# A nanobody on the helical face of a sigma factor

The surface covered by this nanobody was a mostly helical face of an RNA polymerase sigma factor from Mycoplasmatota, where aromatic and methionine side chains lay among charged and polar ones. Every structure and binding effect described here was computed rather than measured.

Target sequence: MILDKHQIEQLKNRNEALFETIYEETKRGVYSMIFSIVKDHAQSEDLMQDVYMRMLIKIDQYKVGTNFKNWLLQIAKNQAIDAYRRDKKFQHMDDETIHHMESSRDENPEEEDQFNRMLSVLDDLEKTIVILKVVDDMSHKDIAKIVNKPLGTVLWLYQRALNKLKAYQGDVS

Starting nanobody: EVQLVESGGGLVQTGDSLRLSCAASGSIFFLANYAWFRQAPGKQRELVARVRFSGSTDYADFAKVRFTISRDTAKQTVYLQMSSLRPEDTAVYYCAVSQDRKEYWGQGTQVTVSS

Here is the predicted structure of the unmutated complex.
Amino acid sequence: MILDKHQIEQLKNRNEALFETIYEETKRGVYSMIFSIVKDHAQSEDLMQDVYMRMLIKIDQYKVGTNFKNWLLQIAKNQAIDAYRRDKKFQHMDDETIHHMESSRDENPEEEDQFNRMLSVLDDLEKTIVILKVVDDMSHKDIAKIVNKPLGTVLWLYQRALNKLKAYQGDVS
Amino acid sequence: EVQLVESGGGLVQTGDSLRLSCAASGSIFFLANYAWFRQAPGKQRELVARVRFSGSTDYADFAKVRFTISRDTAKQTVYLQMSSLRPEDTAVYYCAVSQDRKEYWGQGTQVTVSS
């Protein structure tokens, strides 16, 4: 995804149609990035608001012609790290209990059910890499930069994730 | 400046249903999260329900079965459908909107549930 100068001005003016398009195309990658860091569904949903608000505030820092999804994911990473640091100070119910206590329905129940089933066999970093590669169409090199891992590690984790998904699909058909 | 006006409160009997409305005016971006809180006499204000801009919802334990939060984005309005009301639900109900790390509050609407 690449934004031109006209689209940047539309976002500055809070054009809702363009914002919704960006949100729908990026929400899964942004959520996965946040969750891989804070590991709490309710907190991740709260941070989604902060990320997209920060996107609008900082839109002038986006370099026209560059990959917008990569720029947005860096904002998401930074917001999640800041939140993680605050919550370690507060502490905090058992993270596993918090994750299992999420009760809200996701935005698209049918699609989210299939997606959640596929994700259930992957660890958090594998989920993020798969989402960024498959949904957001990012290169493995760009993924490596955003998740702060060597390219070889990202390639290996992606292959491991694909192997887990193939095993899952063989069971479910 | 965001302004919130709650309506739909009143005196009802145990077992009744009631729908609260909160109309928001001013500059609200669709990133806003909406919530209902309540405060009973002598008690702290507590969350009842929240609906995020994403559609994700949270409910307090007392509200999970009996209350439903919903949002009409075109009208900038949030609703709280309350059913099977009990005397312990008697409180002032407050609407809240959060965006850009700021919270805005309405003046509240009284709900009184008699036996």

Residues are numbered sequentially along each chain, not by an antibody scheme. At the start, the binder's CDR1 loop lay over the target's Phe19, Tyr52 and Met53, CDR2 met Tyr23, Met48, Glu45 and Asp46, and all three loops reached Gln49. Each mutant was made from, and compared with, the working design, meaning the best so far.

## CDR1 and CDR2 across the target face

The predicted consequence of Phe29Pro + Phe30Met + Asn33Phe + Arg52Leu was greatly weakened binding. The binder's phenylalanines had rested against the target's Arg14, Glu16 and Phe19, while Asn33 hydrogen-bonded to target Gln49 and Arg52 formed a salt bridge with target Asp46. The mutant had no reliable placement, and no single substitution could be blamed.

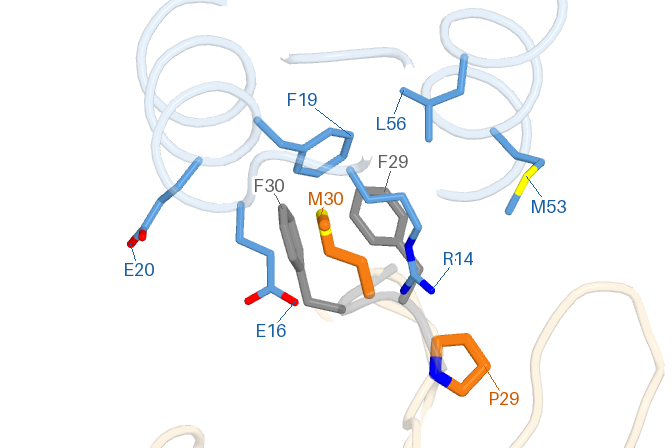
Phe30Met and Phe29Pro near target Arg14, Glu16 and Phe19, with old side chains in gray, new ones in orange and target residues in blue. The close-ups each come from a single predicted structure, whose polar contacts are dashed; the text goes by what most predictions agree on, which may be fewer bonds.

Binding was modelled for Leu31Asn + Arg50Tyr + Arg52Asn + Ser56Asp, which hurt it badly. Leu31 had nestled among the target's Phe19, Tyr52 and Met53, and both arginines had paired with target Asp46. No convincing complex emerged, plausibly because a polar amide now faced a greasy patch, while CDR2 lost positive charge and brought an acid toward target Glu45.

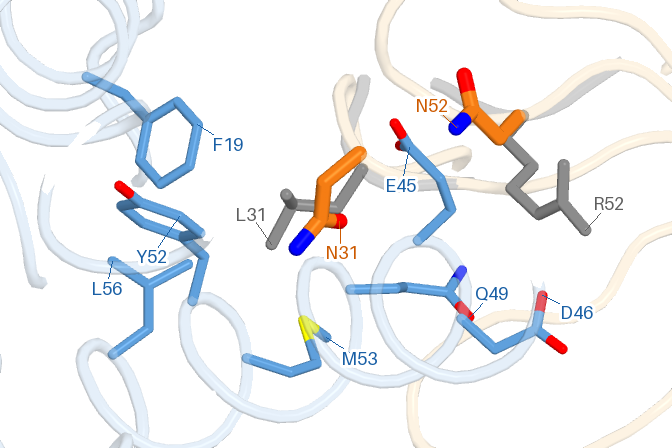
Leu31Asn and Arg52Asn, laid onto the earlier pose, near target Phe19, Asp46 and Tyr52.

Were the binder to take on Phe29Leu + Leu31Phe + Thr57Gly + Asp100Gly, the predicted result would be a loss of binding. Phe29 had leaned on the target's Arg14 and Asp100 on its Met53, while Thr57 only grazed it. A ring at binder position 31 may have been too bulky, but the mutant's uncertain placement left that unresolved.

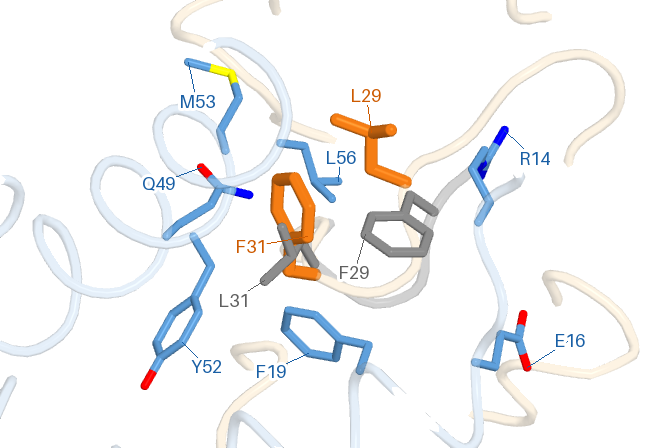
Leu31Phe and Phe29Leu near target Arg14, Phe19, Tyr52 and Met53.

## CDR2 and the target's Glu45

Should Arg52Gly + Ser56Leu be adopted, the target was expected to be held far more weakly. Both original residues had lain against the target's Glu45, and Arg52 had also bridged to its Asp46. Glycine can supply neither packing nor charge, and leucine is a poor partner for a carboxylate, so either might explain the lack of a dependable pose.

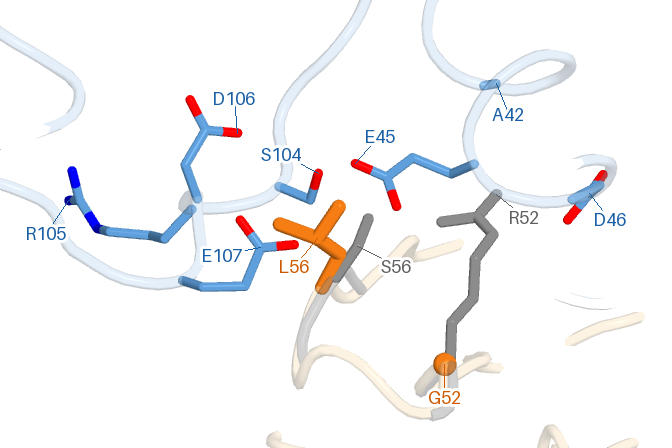
Ser56Leu and Arg52Gly, laid onto the earlier pose, near target Glu45 and Asp46.

The Ser56Arg form of the binder was predicted to grip the target far less tightly. Serine had fitted against the target's Glu45, and an arginine might have seemed a natural partner for that acid, yet the complex became ill-defined. The contacts did not explain why, but opposite charges alone were evidently not enough.

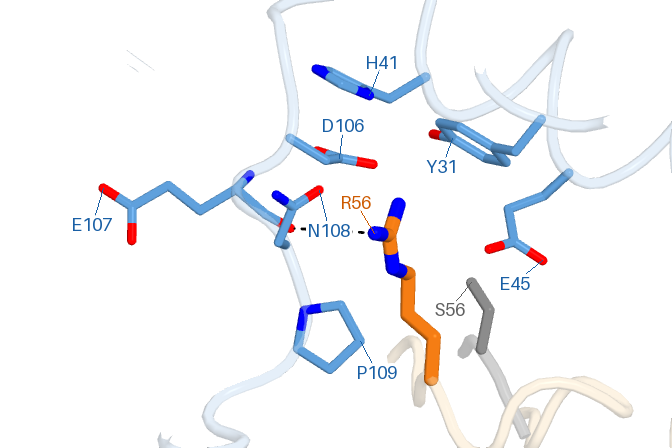
Ser56Arg with target residues including His41 and Glu45.

Spanning all three loops, Phe29Ser + Phe53Leu + Ser56Thr + Asp100Tyr sharply weakened predicted binding. The binder gave up the ring that met target Arg14 and the one that lay on target Tyr23, Met48 and Gln49. Lost aromatic surface was a reasonable suspect, although no trustworthy pose remained and the substitutions could not be separated.

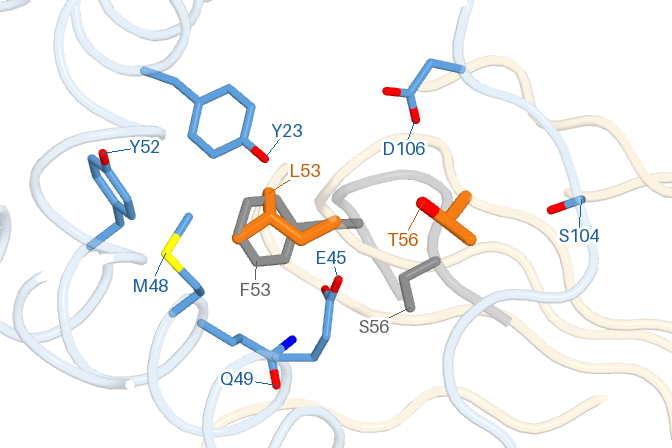
Phe53Leu and Ser56Thr near target Tyr23, Glu45, Met48 and Gln49.

The computed consequence of Leu31Gln + Ser54Asn was weaker binding. Leu31 had occupied the target's hydrophobic patch, and Ser54 had hydrogen-bonded to target Glu45. With both turned into amides, the binder found no settled position. This again suggested, without isolating it, that binder position 31 needed a nonpolar side chain.

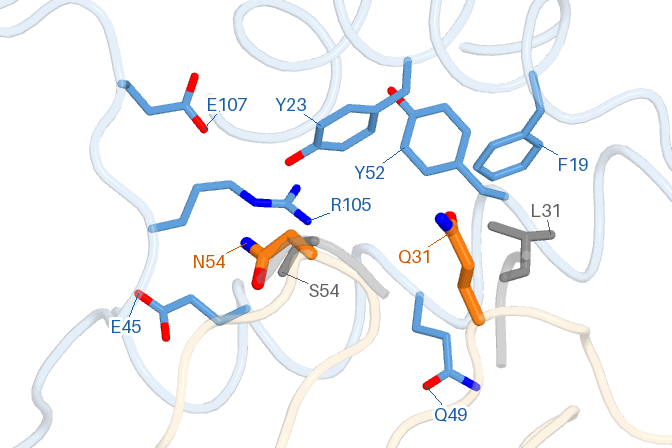
Leu31Gln and Ser54Asn near target Phe19, Tyr23, Glu45 and Tyr52.

## CDR1 and CDR3, from the target's Phe19 to Gln49

Binding was modelled for Phe30Met, which neither helped nor hurt appreciably. Methionine kept the ring's contacts with the target's Glu16 and Phe19 and reached its Glu20, while binder Phe29 gained contact with target Glu16. An aromatic ring thus seemed dispensable at position 30, but the starting sequence remained the working design.

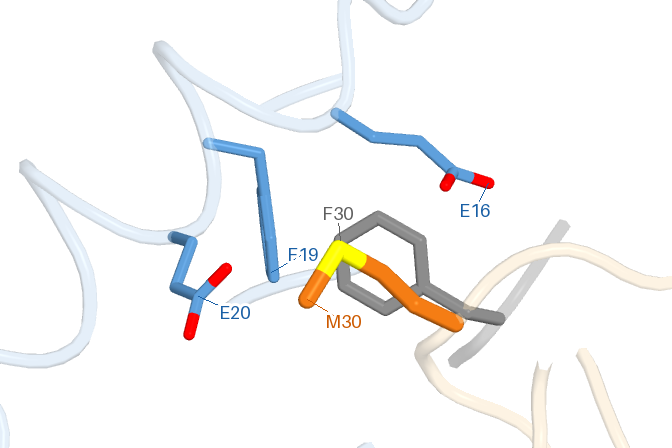
Phe30Met with target Glu16, Phe19 and Glu20.

Were the binder to take on Ile28Phe + Ser98Phe + Gln99Leu + Asp100Gly, the predicted result would be an improvement in binding. Where Ile28 had made no lasting contact, Phe28 lay against the target's Arg14 and Leu56. Phe98 kept the backbone hydrogen bond to target Gln49, and Leu99 brushed Gln49 and Met53. Gly100 exchanged the aspartate's contact with Met53 for a backbone hydrogen bond to Gln49.

Elsewhere, binder Phe53 reached target Tyr52, and binder Asn33 lost its bond to Gln49. Added nonpolar contact and removal of an acid from beside a methionine could both have contributed. The whole set became the working design.

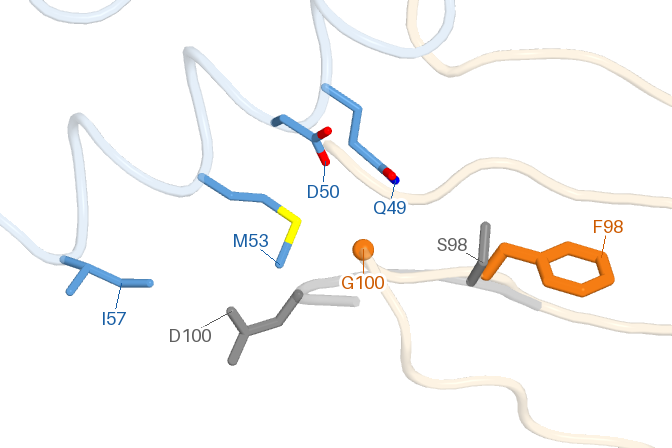
Asp100Gly and Ser98Phe near target Gln49, Asp50 and Met53.

Should Ala32Gly be adopted, the target was expected to be held more weakly. Both alanine and glycine only skimmed the target's Gln49, so the contacts offered no explanation. Glycine's extra freedom may have loosened the loop next to binder Leu31.

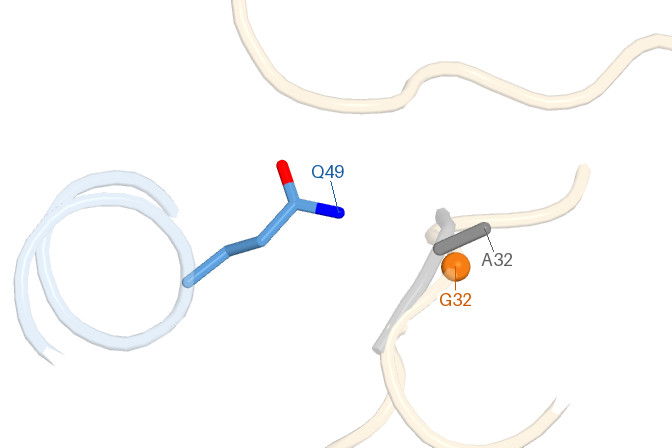
Ala32Gly beside target Gln49.

The Ala32Pro form of the binder was predicted to grip the target far less tightly. Proline also only skimmed the target's Gln49, but the binder shifted. Its Phe29 moved onto target Met53 and its Phe30 onto Gln49 and Tyr52, while its Phe28 lost target Arg14 and its Leu31 lost Met53. With glycine and proline both unfavorable, alanine probably served to maintain the loop's shape.

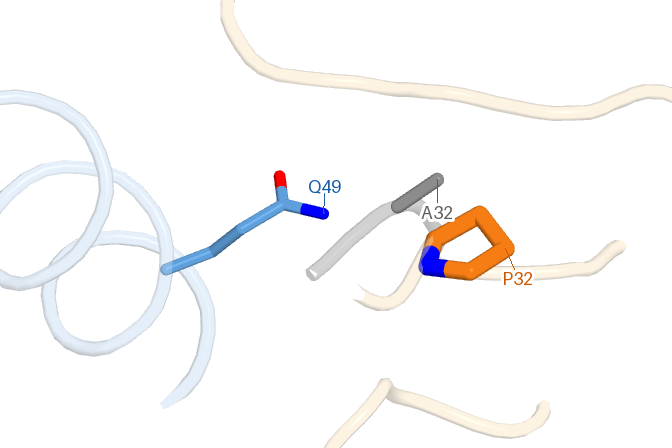
Ala32Pro beside target Gln49.

## The CDR2 tip and the neighboring loops

Split between CDR2 and CDR3, Phe53Ala + Leu99Ile severely weakened predicted binding and left no credible pose. Phe53 had covered the target's Tyr23, Met48, Gln49 and Tyr52, an area no methyl group could span. Leu99 had touched the target only lightly, which made the missing ring the likelier cause, though it was not tested alone.

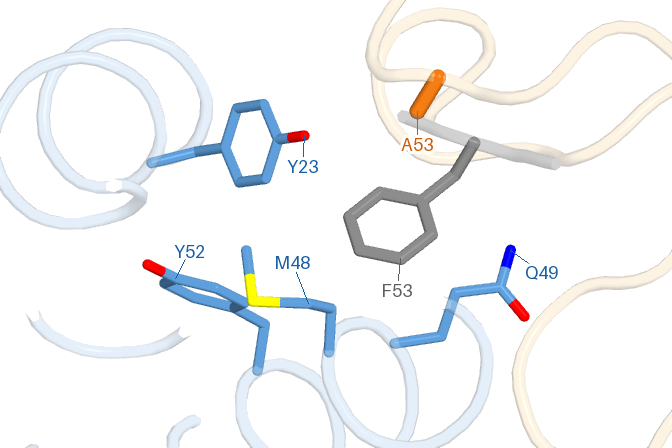
Phe53Ala with target Tyr23, Met48, Gln49 and Tyr52.

The predicted consequence of Phe28Ile + Leu31Ile + Ser54Thr + Leu99Gln was roughly preserved binding. Ile31 reproduced leucine's contacts, and Thr54 hydrogen-bonded to target Glu45 and touched Met48. Ile28 let go of target Arg14 and Leu56, but binder Phe29 took up both, along with Phe19. Gln99 lost a faint contact with target Met53. Gains and losses may have cancelled, and the working design was unchanged.

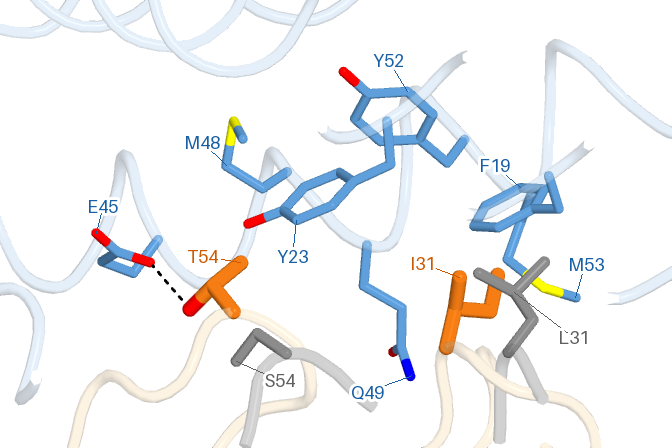
Leu31Ile and Ser54Thr near target Phe19, Glu45, Met48 and Tyr52.

Binding was modelled for Ala32Gly + Ser56Arg, which hurt it. Glycine, like alanine, grazed the target's Gln49, and arginine, like serine in this design, grazed its Glu45, forming no salt bridge. Each substitution had already been unfavorable alone, although here the arginine was accommodated in a defined pose.

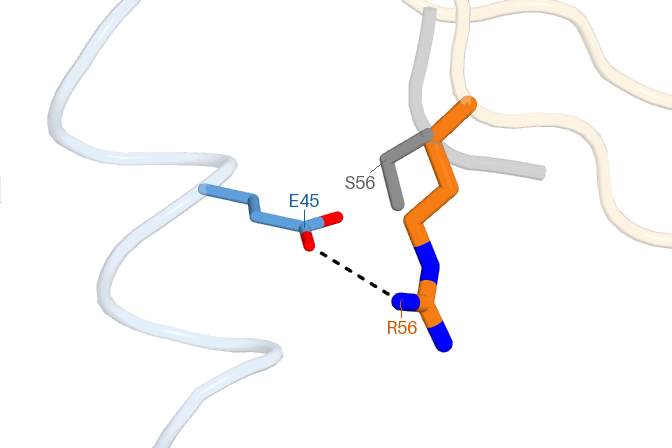
Ser56Arg beside target Glu45.

Were the binder to take on Phe98Leu, the predicted result would be essentially no change in binding. Either residue hydrogen-bonded to the target's Gln49 through its backbone, as the original serine had, which probably explained the tolerance. Phe98 stayed in the working design.

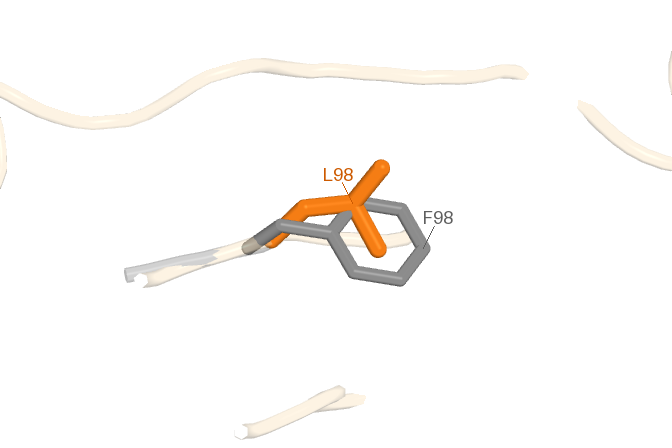
Phe98Leu, with the old binder laid onto the new pose and no target residue close enough to be drawn.

Should Ser54Thr be adopted by itself, the target was expected to be held more tightly. In the working design, Ser54 made only glancing contact with the target's Tyr23 and Glu45. With a shift in pose, threonine hydrogen-bonded to Glu45 and pressed against target Tyr23 and Met48. Its hydroxyl and methyl groups seemed well matched to this border between acidic and nonpolar surface, and it was carried forward.

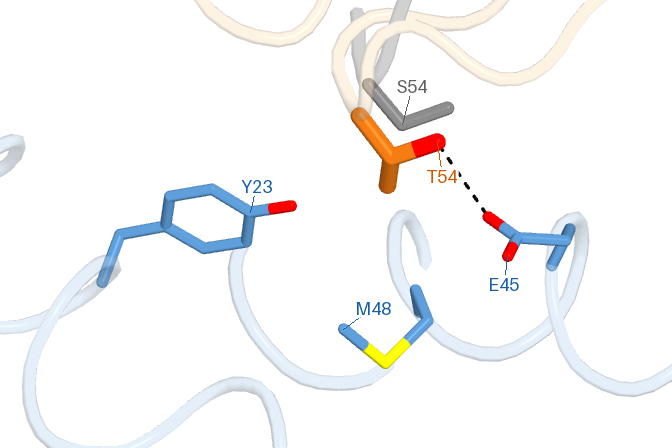
Ser54Thr with target Tyr23, Glu45 and Met48.

## CDR1 and the target's charged rim

The Phe30Arg + Leu99Met form of the binder was predicted to grip the target more tightly. Phe30 had been lying on the target's Arg14, Glu16 and Phe19. Arginine kept the Phe19 contact and formed a salt bridge with target Glu20, a good use of its long stem and charged tip. Met99, like leucine, only brushed target Gln49 and Met53.

The pose shifted, bringing binder Phe28 onto target Phe19 and binder Arg101 near the like-charged target Arg86. The salt bridge was the most evident explanation for the gain, though it was not isolated, and both substitutions entered the working design.

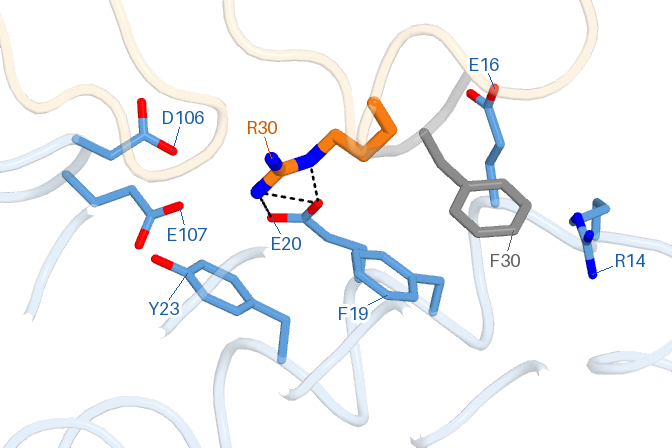
Phe30Arg with target Arg14, Glu16, Phe19 and Glu20.

Located in CDR1, Ser27Asp strengthened predicted binding. Serine had scarcely reached the target's Arg14, whereas aspartate formed a salt bridge with it. Binder Phe28 left target Arg14 and Phe19, and binder Phe29 settled onto both, along with Glu16. The charge pairing probably drove the gain, perhaps aided by this repacking, and the substitution was kept.

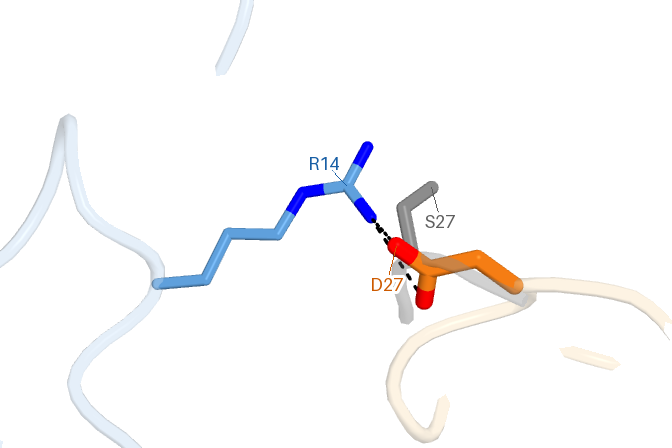
Ser27Asp beside target Arg14.

## The interface as a whole

The best design carried Ser27Asp + Ile28Phe + Phe30Arg + Ser54Thr + Ser98Phe + Gln99Met + Asp100Gly. It was predicted to bind far better than the starting nanobody, with a confidently modelled interface.

Final nanobody: EVQLVESGGGLVQTGDSLRLSCAASGDFFRLANYAWFRQAPGKQRELVARVRFTGSTDYADFAKVRFTISRDTAKQTVYLQMSSLRPEDTAVYYCAVFMGRKEYWGQGTQVTVSS

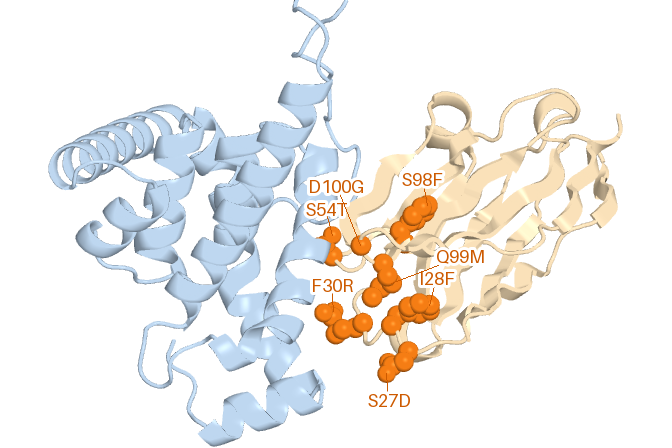
The final complex, with the target in pale blue, the binder in pale orange and side chains that differ from the start as orange spheres.

The predictions favored a nonpolar center: leucine, or perhaps isoleucine, at binder position 31 against target Phe19, Tyr52 and Met53, and phenylalanine at 53 over target Tyr23, Met48, Gln49 and Tyr52. Binder Phe29 covered target Phe19 and Leu56, and Met99 rested on target Met53. The target's Gln49 was held by the backbone of binder residues 31, 98 and 100, with the side chain at 98 mattering little.

Around that center, they favored matched polar groups: binder Asp27 for target Arg14, binder Arg30 for target Glu20, binder Arg52 for target Asp46, and binder Thr54 for target Glu45 and neighboring Met48, with serine retained at 56. They argued against glycine or proline at binder position 32 and arginine at 56. Less certainly, since these came only in combinations, they disfavored polar or aromatic residues at 31, loss of the arginine at 52 and loss of the ring at 53.